A leucine on one helix of the target, an anti-sigma factor antagonist, stood out at this site because side chains from two helices of the starting 86-residue minibinder converged on it. All structures and binding effects described here were computed, not measured.

Target sequence: MADNREAVGHGRLTVVRTETDDITVLGLDGEIDHQSVGGLTRALSPADTAAGRRVVVDLSQVTFMDSSGVNALIGAFHSTQTAQGWLRLVGARGAVLRTLQLVGLDTFVPFHPTLEDALAATDPDN

Starting binder: SREEIEELIERIAEVFERVSGDGSFYFEYQLKRWVEDKDAEQFKSDLRDLFEIFSNPDWSEDDREELRDLADRLVEAKRELEEEEQ

This is the structural model for those sequences.
Amino acid sequence: MADNREAVGHGRLTVVRTETDDITVLGLDGEIDHQSVGGLTRALSPADTAAGRRVVVDLSQVTFMDSSGVNALIGAFHSTQTAQGWLRLVGARGAVLRTLQLVGLDTFVPFHPTLEDALAATDPDN
Amino acid sequence: SREEIEELIERIAEVFERVSGDGSFYFEYQLKRWVEDKDAEQFKSDLRDLFEIFSNPDWSEDDREELRDLADRLVEAKRELEEEEQ
């Protein structure tokens, strides 16, 4: 049985980790930059056996993201693909959404408006 | 030419890999897609925005100048491609 909730703060970023049905949900609140990204990268690390395959990152409360955040999400995408899982993003908006679209992550990673949508989505085999 | 464009995109990706790490290869895919989907002025504007997102005070001035030069050359090659295909 996975932990329901675990919160980690680094600088102006709070990361809340929740496990449900073999899905890791990372709720992020605040700003993601080179000083704060450590909590996110640690939560996304394959060394955390609970987080390795199916991951939802909820960006709805993220107000800023620089390249360190983008690189962390790209690394997570690679890790989930290697583990034959998936990464889904929730609630990206404004400058954060613009940034993720410019780097092209939206072509590889499904974006969903709500956590409910991301958890309800299936990974169709066809 | 399309060959020149692909070469410039690859060099941009190599510089980003050097200064930012493994995530830069998604830029290569994205830039190749933009060649097909955007006109030259939209391409220029979005490329500038992409570089500003990744701009980092820790980059050497040489790396900054290399990226600026490669970007300018890529935009010009894109313009030339559009003229040839019209």
């Amino acid at each position: 049985m996975a932990d329901n909730r675990e919160a980690v703060g680094h600088g102006r970023l709070t990361v809340v980790r929740t496990e449900t049905d073999d899905i890791t949900v990372l709720g992020l609140d605040g700003e993601i930059d080179h000083q704060s990204v450590g909590g996110l990268t640690r939560a996304l690390s394959p060394a955390d056996t609970a987080a390795g395959r199916r991951v939802v990152v909820d960006l709805s409360q993220v107000t800023f993201m620089d390249s360190s955040g983008v690189n962390a999400l790209i690394g997570a995408f690679h890790s989930t693909q290697t583990a034959q899982g998936w990464l889904r993003l929730v609630g990206a908006r404004g400058a954060v959404l613009r940034t993720l679209q410019l780097v092209g992550l939206d072509t590889f990673v499904p974006f969903h408006p709500t956590l409910e949508d991301a958890l309800a989505a299936t990974d169709p085999d066809n | 030419s399309r060959e020149e464009i692909e070469e410039l995109i690859e060099r941009i990706a190599e510089v980003f890999e050097r200064v930012s790490g493994d995530g830069s290869f998604y830029f290569e895919y994205q830039l190749k897609r933009w060649v097909e989907d955007k006109d030259a002025e939209q391409f220029k504007s979005d490329l500038r925005d992409l570089f500003e997102i990744f701009s980092n005070p820790d980059w050497s001035e040489d790396d900054r100048e290399e990226l600026r030069d490669l970007a300018d050359r890529l935009v010009e090659a894109k313009r030339e491609l559009e003229e040839e295909e019209q």

That leucine, target Leu102, was surrounded by binder Trp34, Asp46, Leu50 and Ile53. From binder helix 2, Tyr26 lay against target Ile74, Phe77, His78 and Phe108, while Gln30 hydrogen-bonded to the target backbone. From helix 3, Asp46 and Asp49 formed salt bridges with target Arg98.

## Design 1: positions 25 and 34

Predicted affinity for Phe25Ser + Trp34Thr was severely compromised relative to the start. Binder Phe25 had made no steady contact, whereas Trp34 had rested on target Leu102. The variant could not be placed reliably. Removing two aromatics may have cost both interface packing and helix stability.

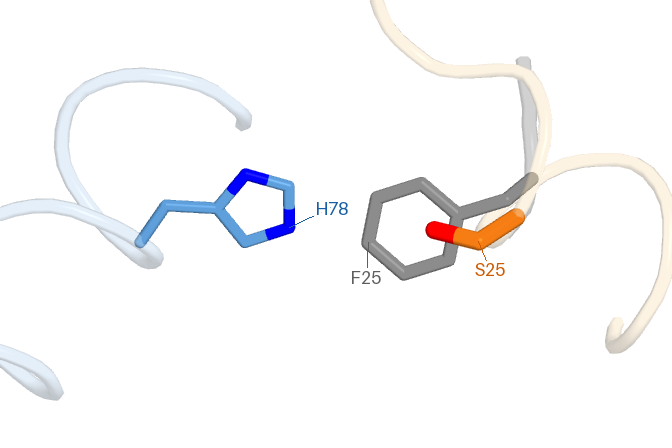
Phe25Ser near target His78, with the variant laid onto the earlier pose (old side chain gray, new one orange, target residues blue). Only one of the repeated predictions is pictured each time, with dashes for its possible hydrogen bonds; the text counts only contacts that most of the models share.

## Design 2: positions 22 and 53

The computed verdict on Asp22Val + Ile53Leu was an improved binder, making it the current lead. In the binder's loop, Val22 reached target Ile74, where aspartate had found no steady partner. Leu53 kept target Thr99 and Leu102 and added Asp66 and Ser67. Both changes extended the packing, so either could explain the gain.

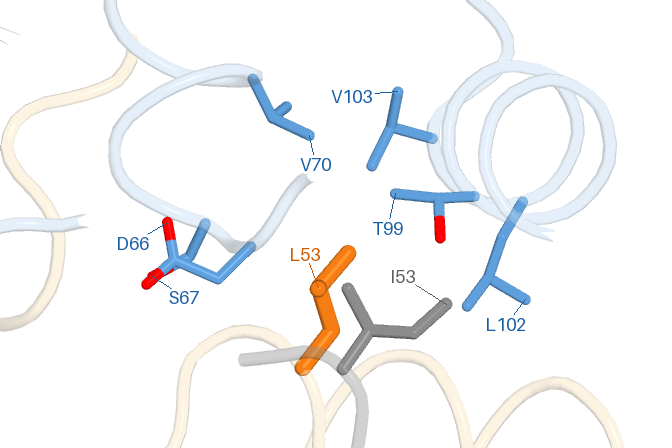
Ile53Leu among target Asp66, Ser67, Thr99 and Leu102.

## Design 3: positions 25 and 54

In the modelled complex, Phe25Asp + Phe54Leu bound far less favorably than the current lead. Binder Phe25 had by now settled against target Phe108, a contact aspartate lost. Leu54 still touched target Ser67 but no longer reached Val103. Giving up hydrophobic contact in two places probably accounted for the drop.

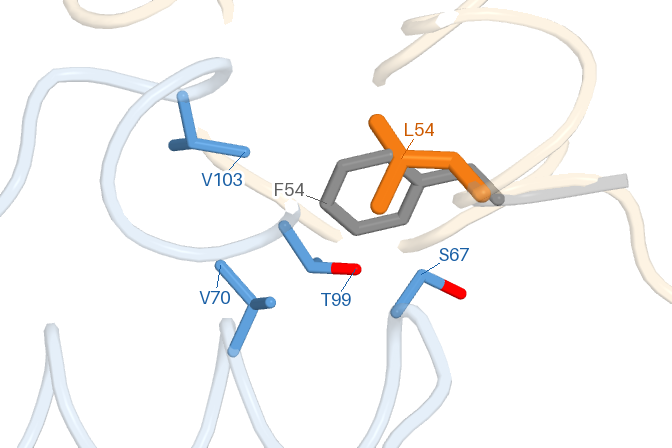
Phe54Leu near target Ser67 and Val103, with the old binder laid onto the new pose.

## Design 4: positions 22, 33 and 49

Expected affinity fell sharply with Val22Thr + Arg33Leu + Asp49Leu. The original side chains had touched target Ile74, Thr107 and Leu102, respectively. Threonine put a hydroxyl into a previously nonpolar contact, which may have hurt, but without a trustworthy pose no single change could be blamed.

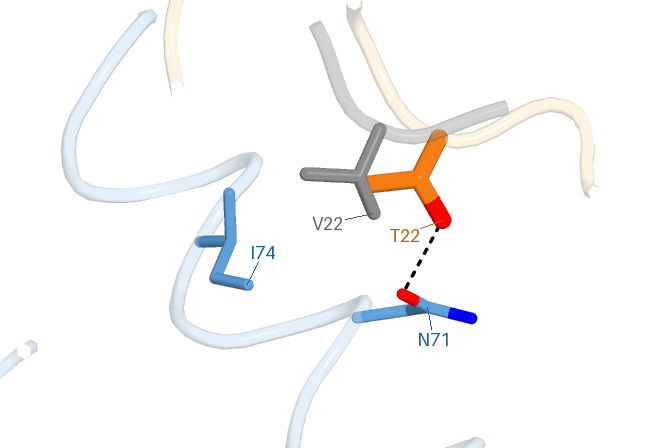
Val22Thr beside target Asn71 and Ile74.

## Design 5: position 36

Glu36Arg came back as an impaired binder in the prediction. Neither side chain held a steady contact with the target, so the contacts did not explain this. The charge reversal might have disturbed electrostatics within the binder.

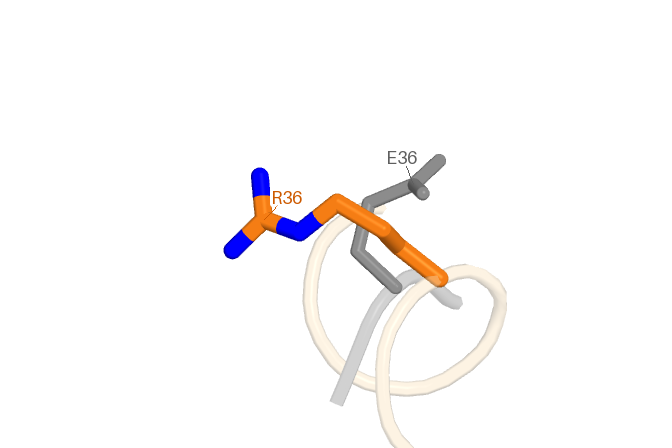
Glu36Arg, with no target residue close enough to draw.

## Design 6: positions 29 and 33

Tyr29Ile + Arg33Lys was modelled to bind about as favorably as the current lead and was not kept. Binder Ile29 retained target Phe108 but lost Thr107, and Lys33 only grazed that threonine, where arginine had packed against it. This edge of the interface seemed tolerant of lighter contact.

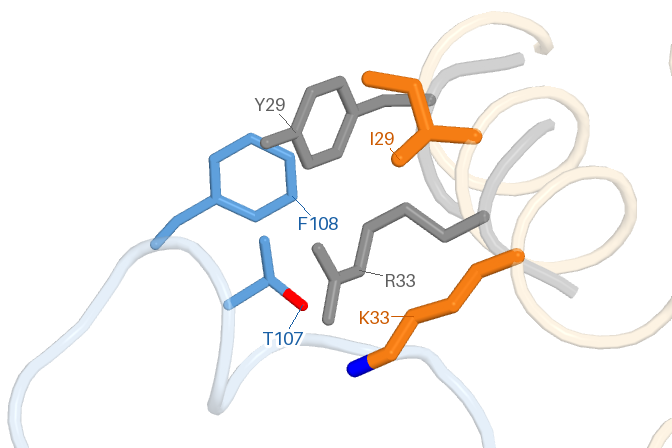
Tyr29Ile + Arg33Lys opposite target Thr107 and Phe108.

## Design 7: positions 30 and 50

Predicted affinity for Gln30Tyr + Leu50Ala was badly compromised. Binder Gln30 had hydrogen-bonded to the backbone of target Gln101 and Leu102 and touched Val103, while binder Leu50 had leaned on Leu102. No dependable pose emerged. A bulky ring probably could not reproduce the amide's bonds, and alanine may have left a cavity.

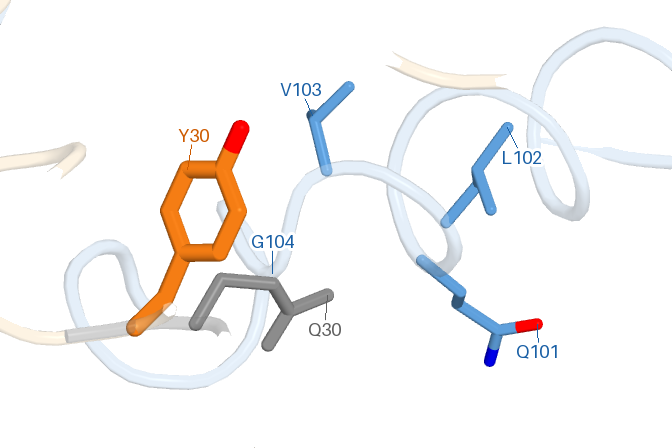
Gln30Tyr beside target Gln101, Leu102, Val103 and Gly104.

## Design 8: positions 23 and 54

The prediction rated Gly23Pro + Phe54Tyr an improved binder, and both changes joined the current lead. Binder Tyr54 kept target Ser67 and traded Val103 for packing and a hydrogen bond with Asn71, whose amide is a natural partner for a hydroxyl. Pro23 only brushed target His78, though it may have helped by stiffening the binder's loop.

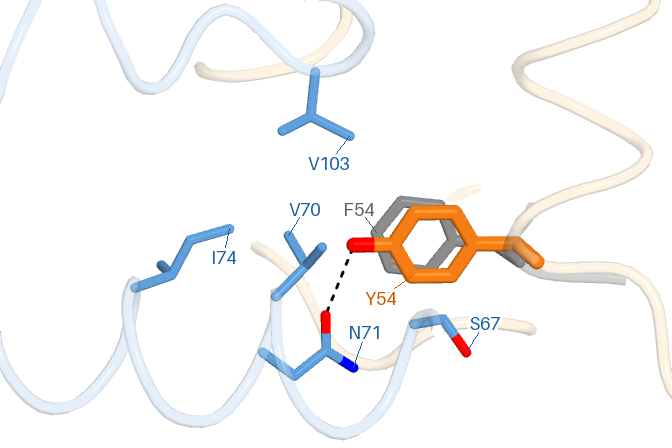
Phe54Tyr near target Ser67, Asn71 and Val103.

## Design 9: position 29

Modelled alone, Tyr29Ile bound about as well as the current lead, which kept its tyrosine. Isoleucine again held target Phe108 and let go of Thr107. This suggested that hydrophobic contact with the phenylalanine was sufficient, with no need for an aromatic ring.

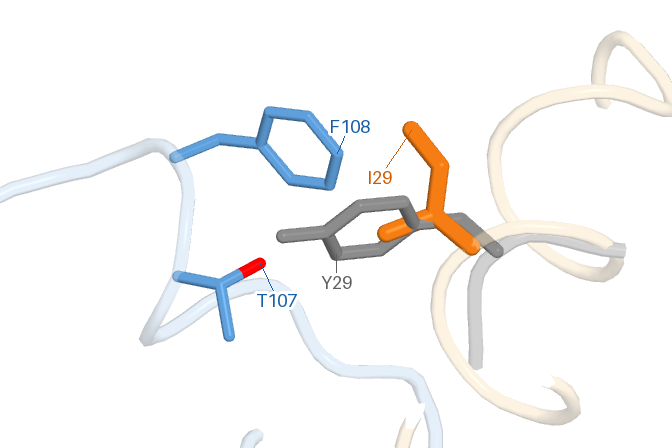
Tyr29Ile beside target Thr107 and Phe108.

## Design 10: position 53

Computed affinity declined with Leu53Phe. The ring gained target Val70 and Val103 but lost Leu102. Meanwhile, binder Gln30 stopped packing against target Val103, and binder Tyr54 against target Asn71. The larger side chain may have won its new contacts by displacing useful ones.

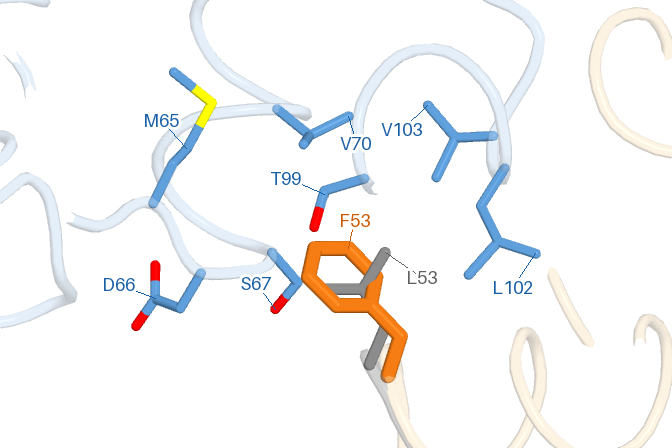
Leu53Phe among target Asp66, Ser67, Val70, Thr99, Leu102 and Val103.

## Design 11: positions 26 and 49

The predicted verdict on Tyr26Asp + Asp49Trp was a greatly impaired binder. Binder Tyr26 had lain across target Ile74, His78 and Phe108, hydrogen-bonding to the histidine, and Asp49 had touched target Leu102. The variant's placement was uncertain. A short carboxylate would suit that largely hydrophobic patch poorly, although the tryptophan's bulk could also have contributed.

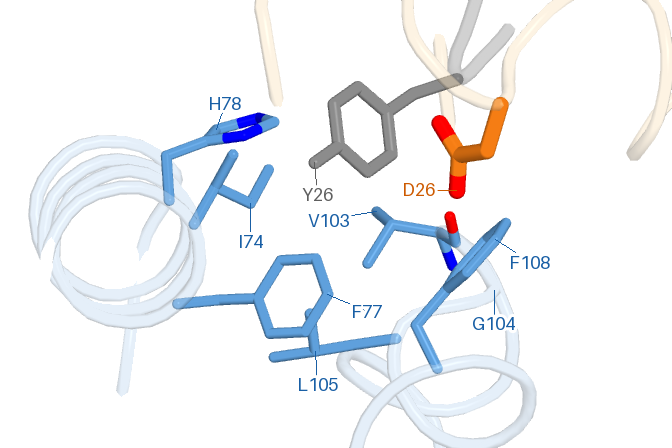
Tyr26Asp facing target Ile74, Phe77, His78 and Phe108.

## Design 12: position 27

In the modelled complex, Phe27Trp bound more favorably than the current lead and replaced it. Binder Phe27 no longer had a steady contact, and the larger indole reached target Val103. Binder Tyr26 also left target His78 and hydrogen-bonded to the Val103 backbone, while Gln30 lost its bond to target Gln101. The benefit may have come from both the added packing and this rearrangement.

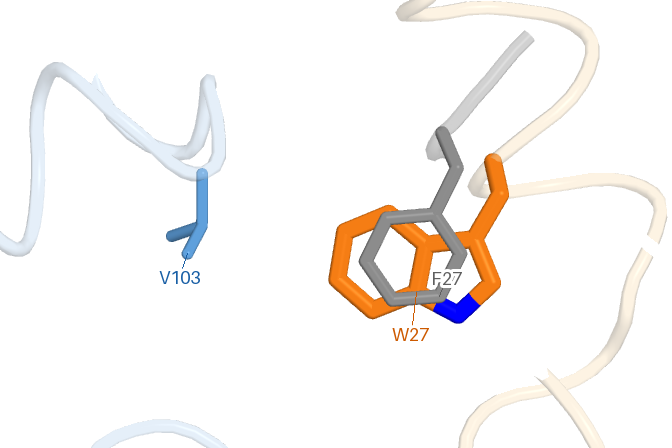
Phe27Trp next to target Val103.

## Design 13: positions 33 and 54

Expected affinity for Arg33Glu + Tyr54Phe was much reduced. Binder Glu33 lost the contact with target Thr107. Phe54 touched target Ser67 and Val70 but gave up both packing and hydrogen bonding with Asn71. This pair alone could not separate the charge reversal from the missing hydroxyl.

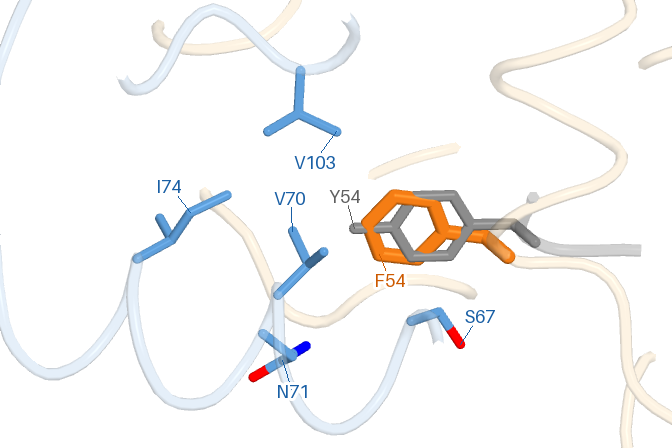
Tyr54Phe near target Ser67, Val70 and Asn71.

## Design 14: positions 29 and 50

Tyr29His + Leu50Trp was predicted to be a far poorer binder. Binder His29 kept target Phe108 and added a hydrogen bond to Thr107, while Trp50, like leucine, only skimmed target Leu102 and Val103. Those contacts did not explain the loss. Among shifts elsewhere, binder Tyr26 lost its bond to the target Val103 backbone, perhaps because tryptophan crowded the binder's helices.

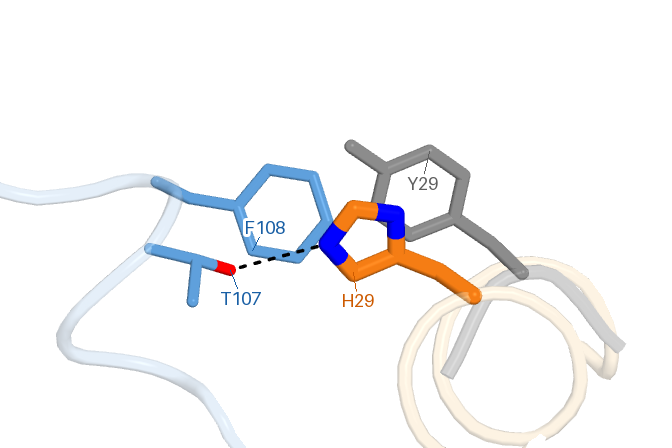
Tyr29His opposite target Thr107 and Phe108.

## Design 15: position 53

Leu53Glu bound far less favorably than the current lead in the calculations. Leucine had sat against target Ser67 and Thr99, and the variant yielded no convincing pose. Glutamate would probably bury a charge there, close to the like-charged target Asp66.

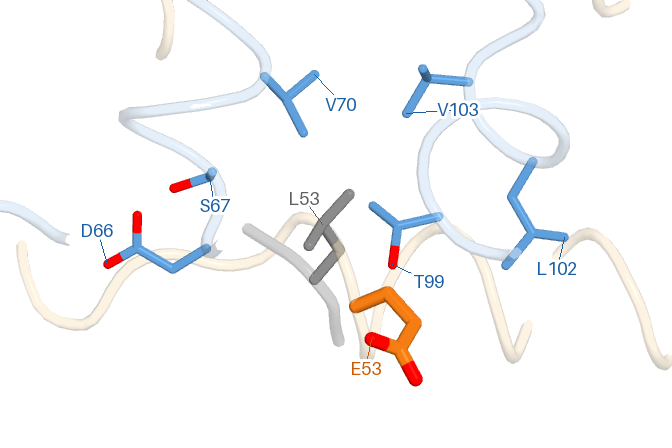
Leu53Glu among target Asp66, Ser67 and Thr99.

## Design 16: position 54

Predicted affinity dropped steeply with Tyr54Phe alone. The ring still met target Ser67, but the packing and hydrogen bond with Asn71 disappeared. This isolated the hydroxyl as important in the current lead, and meant that design 13 could have fared badly without any harm from Arg33Glu.

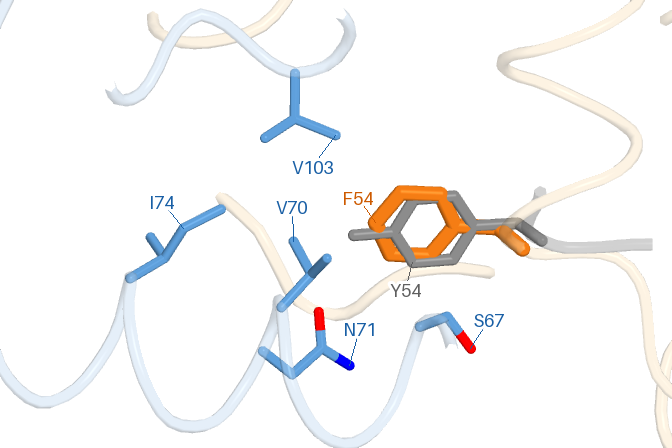
Tyr54Phe beside target Ser67, Asn71 and Ile74.

## Design 17: positions 33, 34 and 50

The computed verdict on Arg33Lys + Trp34Lys + Leu50Ile was an improved binder, and all three were carried forward. Binder Lys33 maintained contact with target Thr107. Lys34 replaced tryptophan's packing against target Leu102 with a hydrogen bond to its backbone, and Ile50 packed more firmly against that leucine. Binder Gln30 also gained a bond to the target Gly104 backbone. Engaging both the backbone and the surface of the leucine plausibly helped, but no change was tested alone.

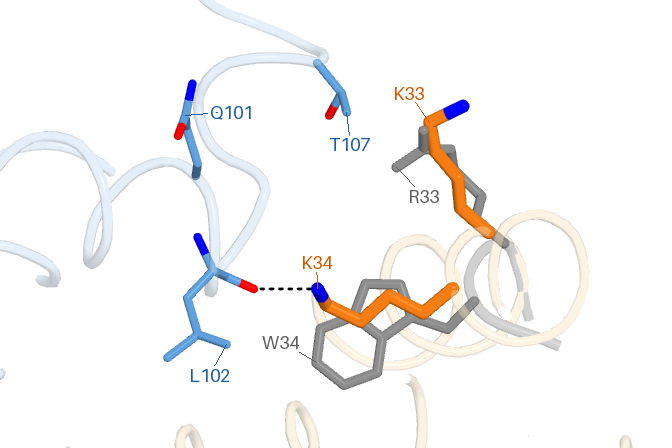
Trp34Lys + Arg33Lys near target Gln101, Leu102 and Thr107.

## Design 18: positions 26 and 49

In the modelled complex, Tyr26Phe + Asp49Val bound much less favorably than the current lead. Binder Phe26 packed against target Ile74, Leu105 and Phe108 but could not make tyrosine's hydrogen bonds to the backbone of Val103 and Leu105. Val49 still touched target Leu102. The lost bonds were the likelier cause, though removing the aspartate's charge may also have mattered.

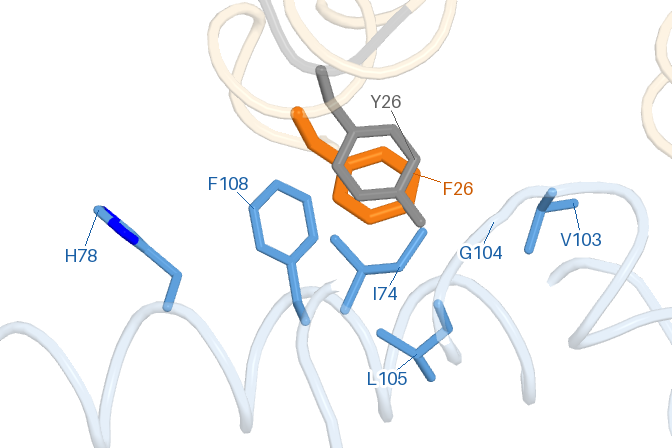
Tyr26Phe among target Ile74, Val103, Leu105 and Phe108.

## The best design and what the predictions favor

Design 17 was the best overall, with a confidently modelled interface and far better predicted binding than the start. It carried Asp22Val + Gly23Pro + Phe27Trp + Arg33Lys + Trp34Lys + Leu50Ile + Ile53Leu + Phe54Tyr.

Final binder: SREEIEELIERIAEVFERVSGVPSFYWEYQLKKKVEDKDAEQFKSDLRDIFELYSNPDWSEDDREELRDLADRLVEAKRELEEEEQ

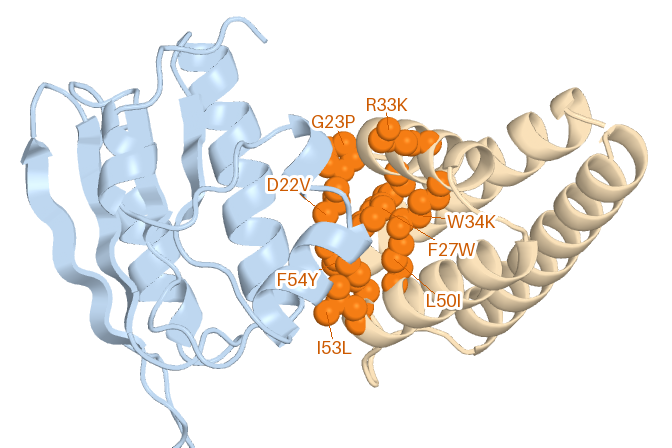
The whole final complex, with the target pale blue, the binder pale orange and side chains that differ from the start as orange spheres.

The predictions favored hydrophobic packing secured by well-placed hydrogen bonds. On the binder, single changes gave the clearest support to tyrosine at 54 for target Asn71, tryptophan at 27 for target Val103, and leucine at 53 between target Ser67 and Thr99.

Combined changes pointed less directly to binder Tyr26, Gln30 and Lys34 as hydrogen-bond partners for the target backbone from Leu102 to Leu105. They also supported aliphatic side chains at binder 22 and 50, against target Ile74 and Leu102, respectively. Binder position 29 accepted tyrosine or isoleucine, and 33 accepted arginine or lysine.

The predictions argued against removing the hydroxyl at binder 54 and probably at 26, against glutamate or phenylalanine at 53, and against arginine at 36. Small polar residues at 25, and very small or very bulky ones at 50, also looked worth avoiding, though each was tried only alongside another change.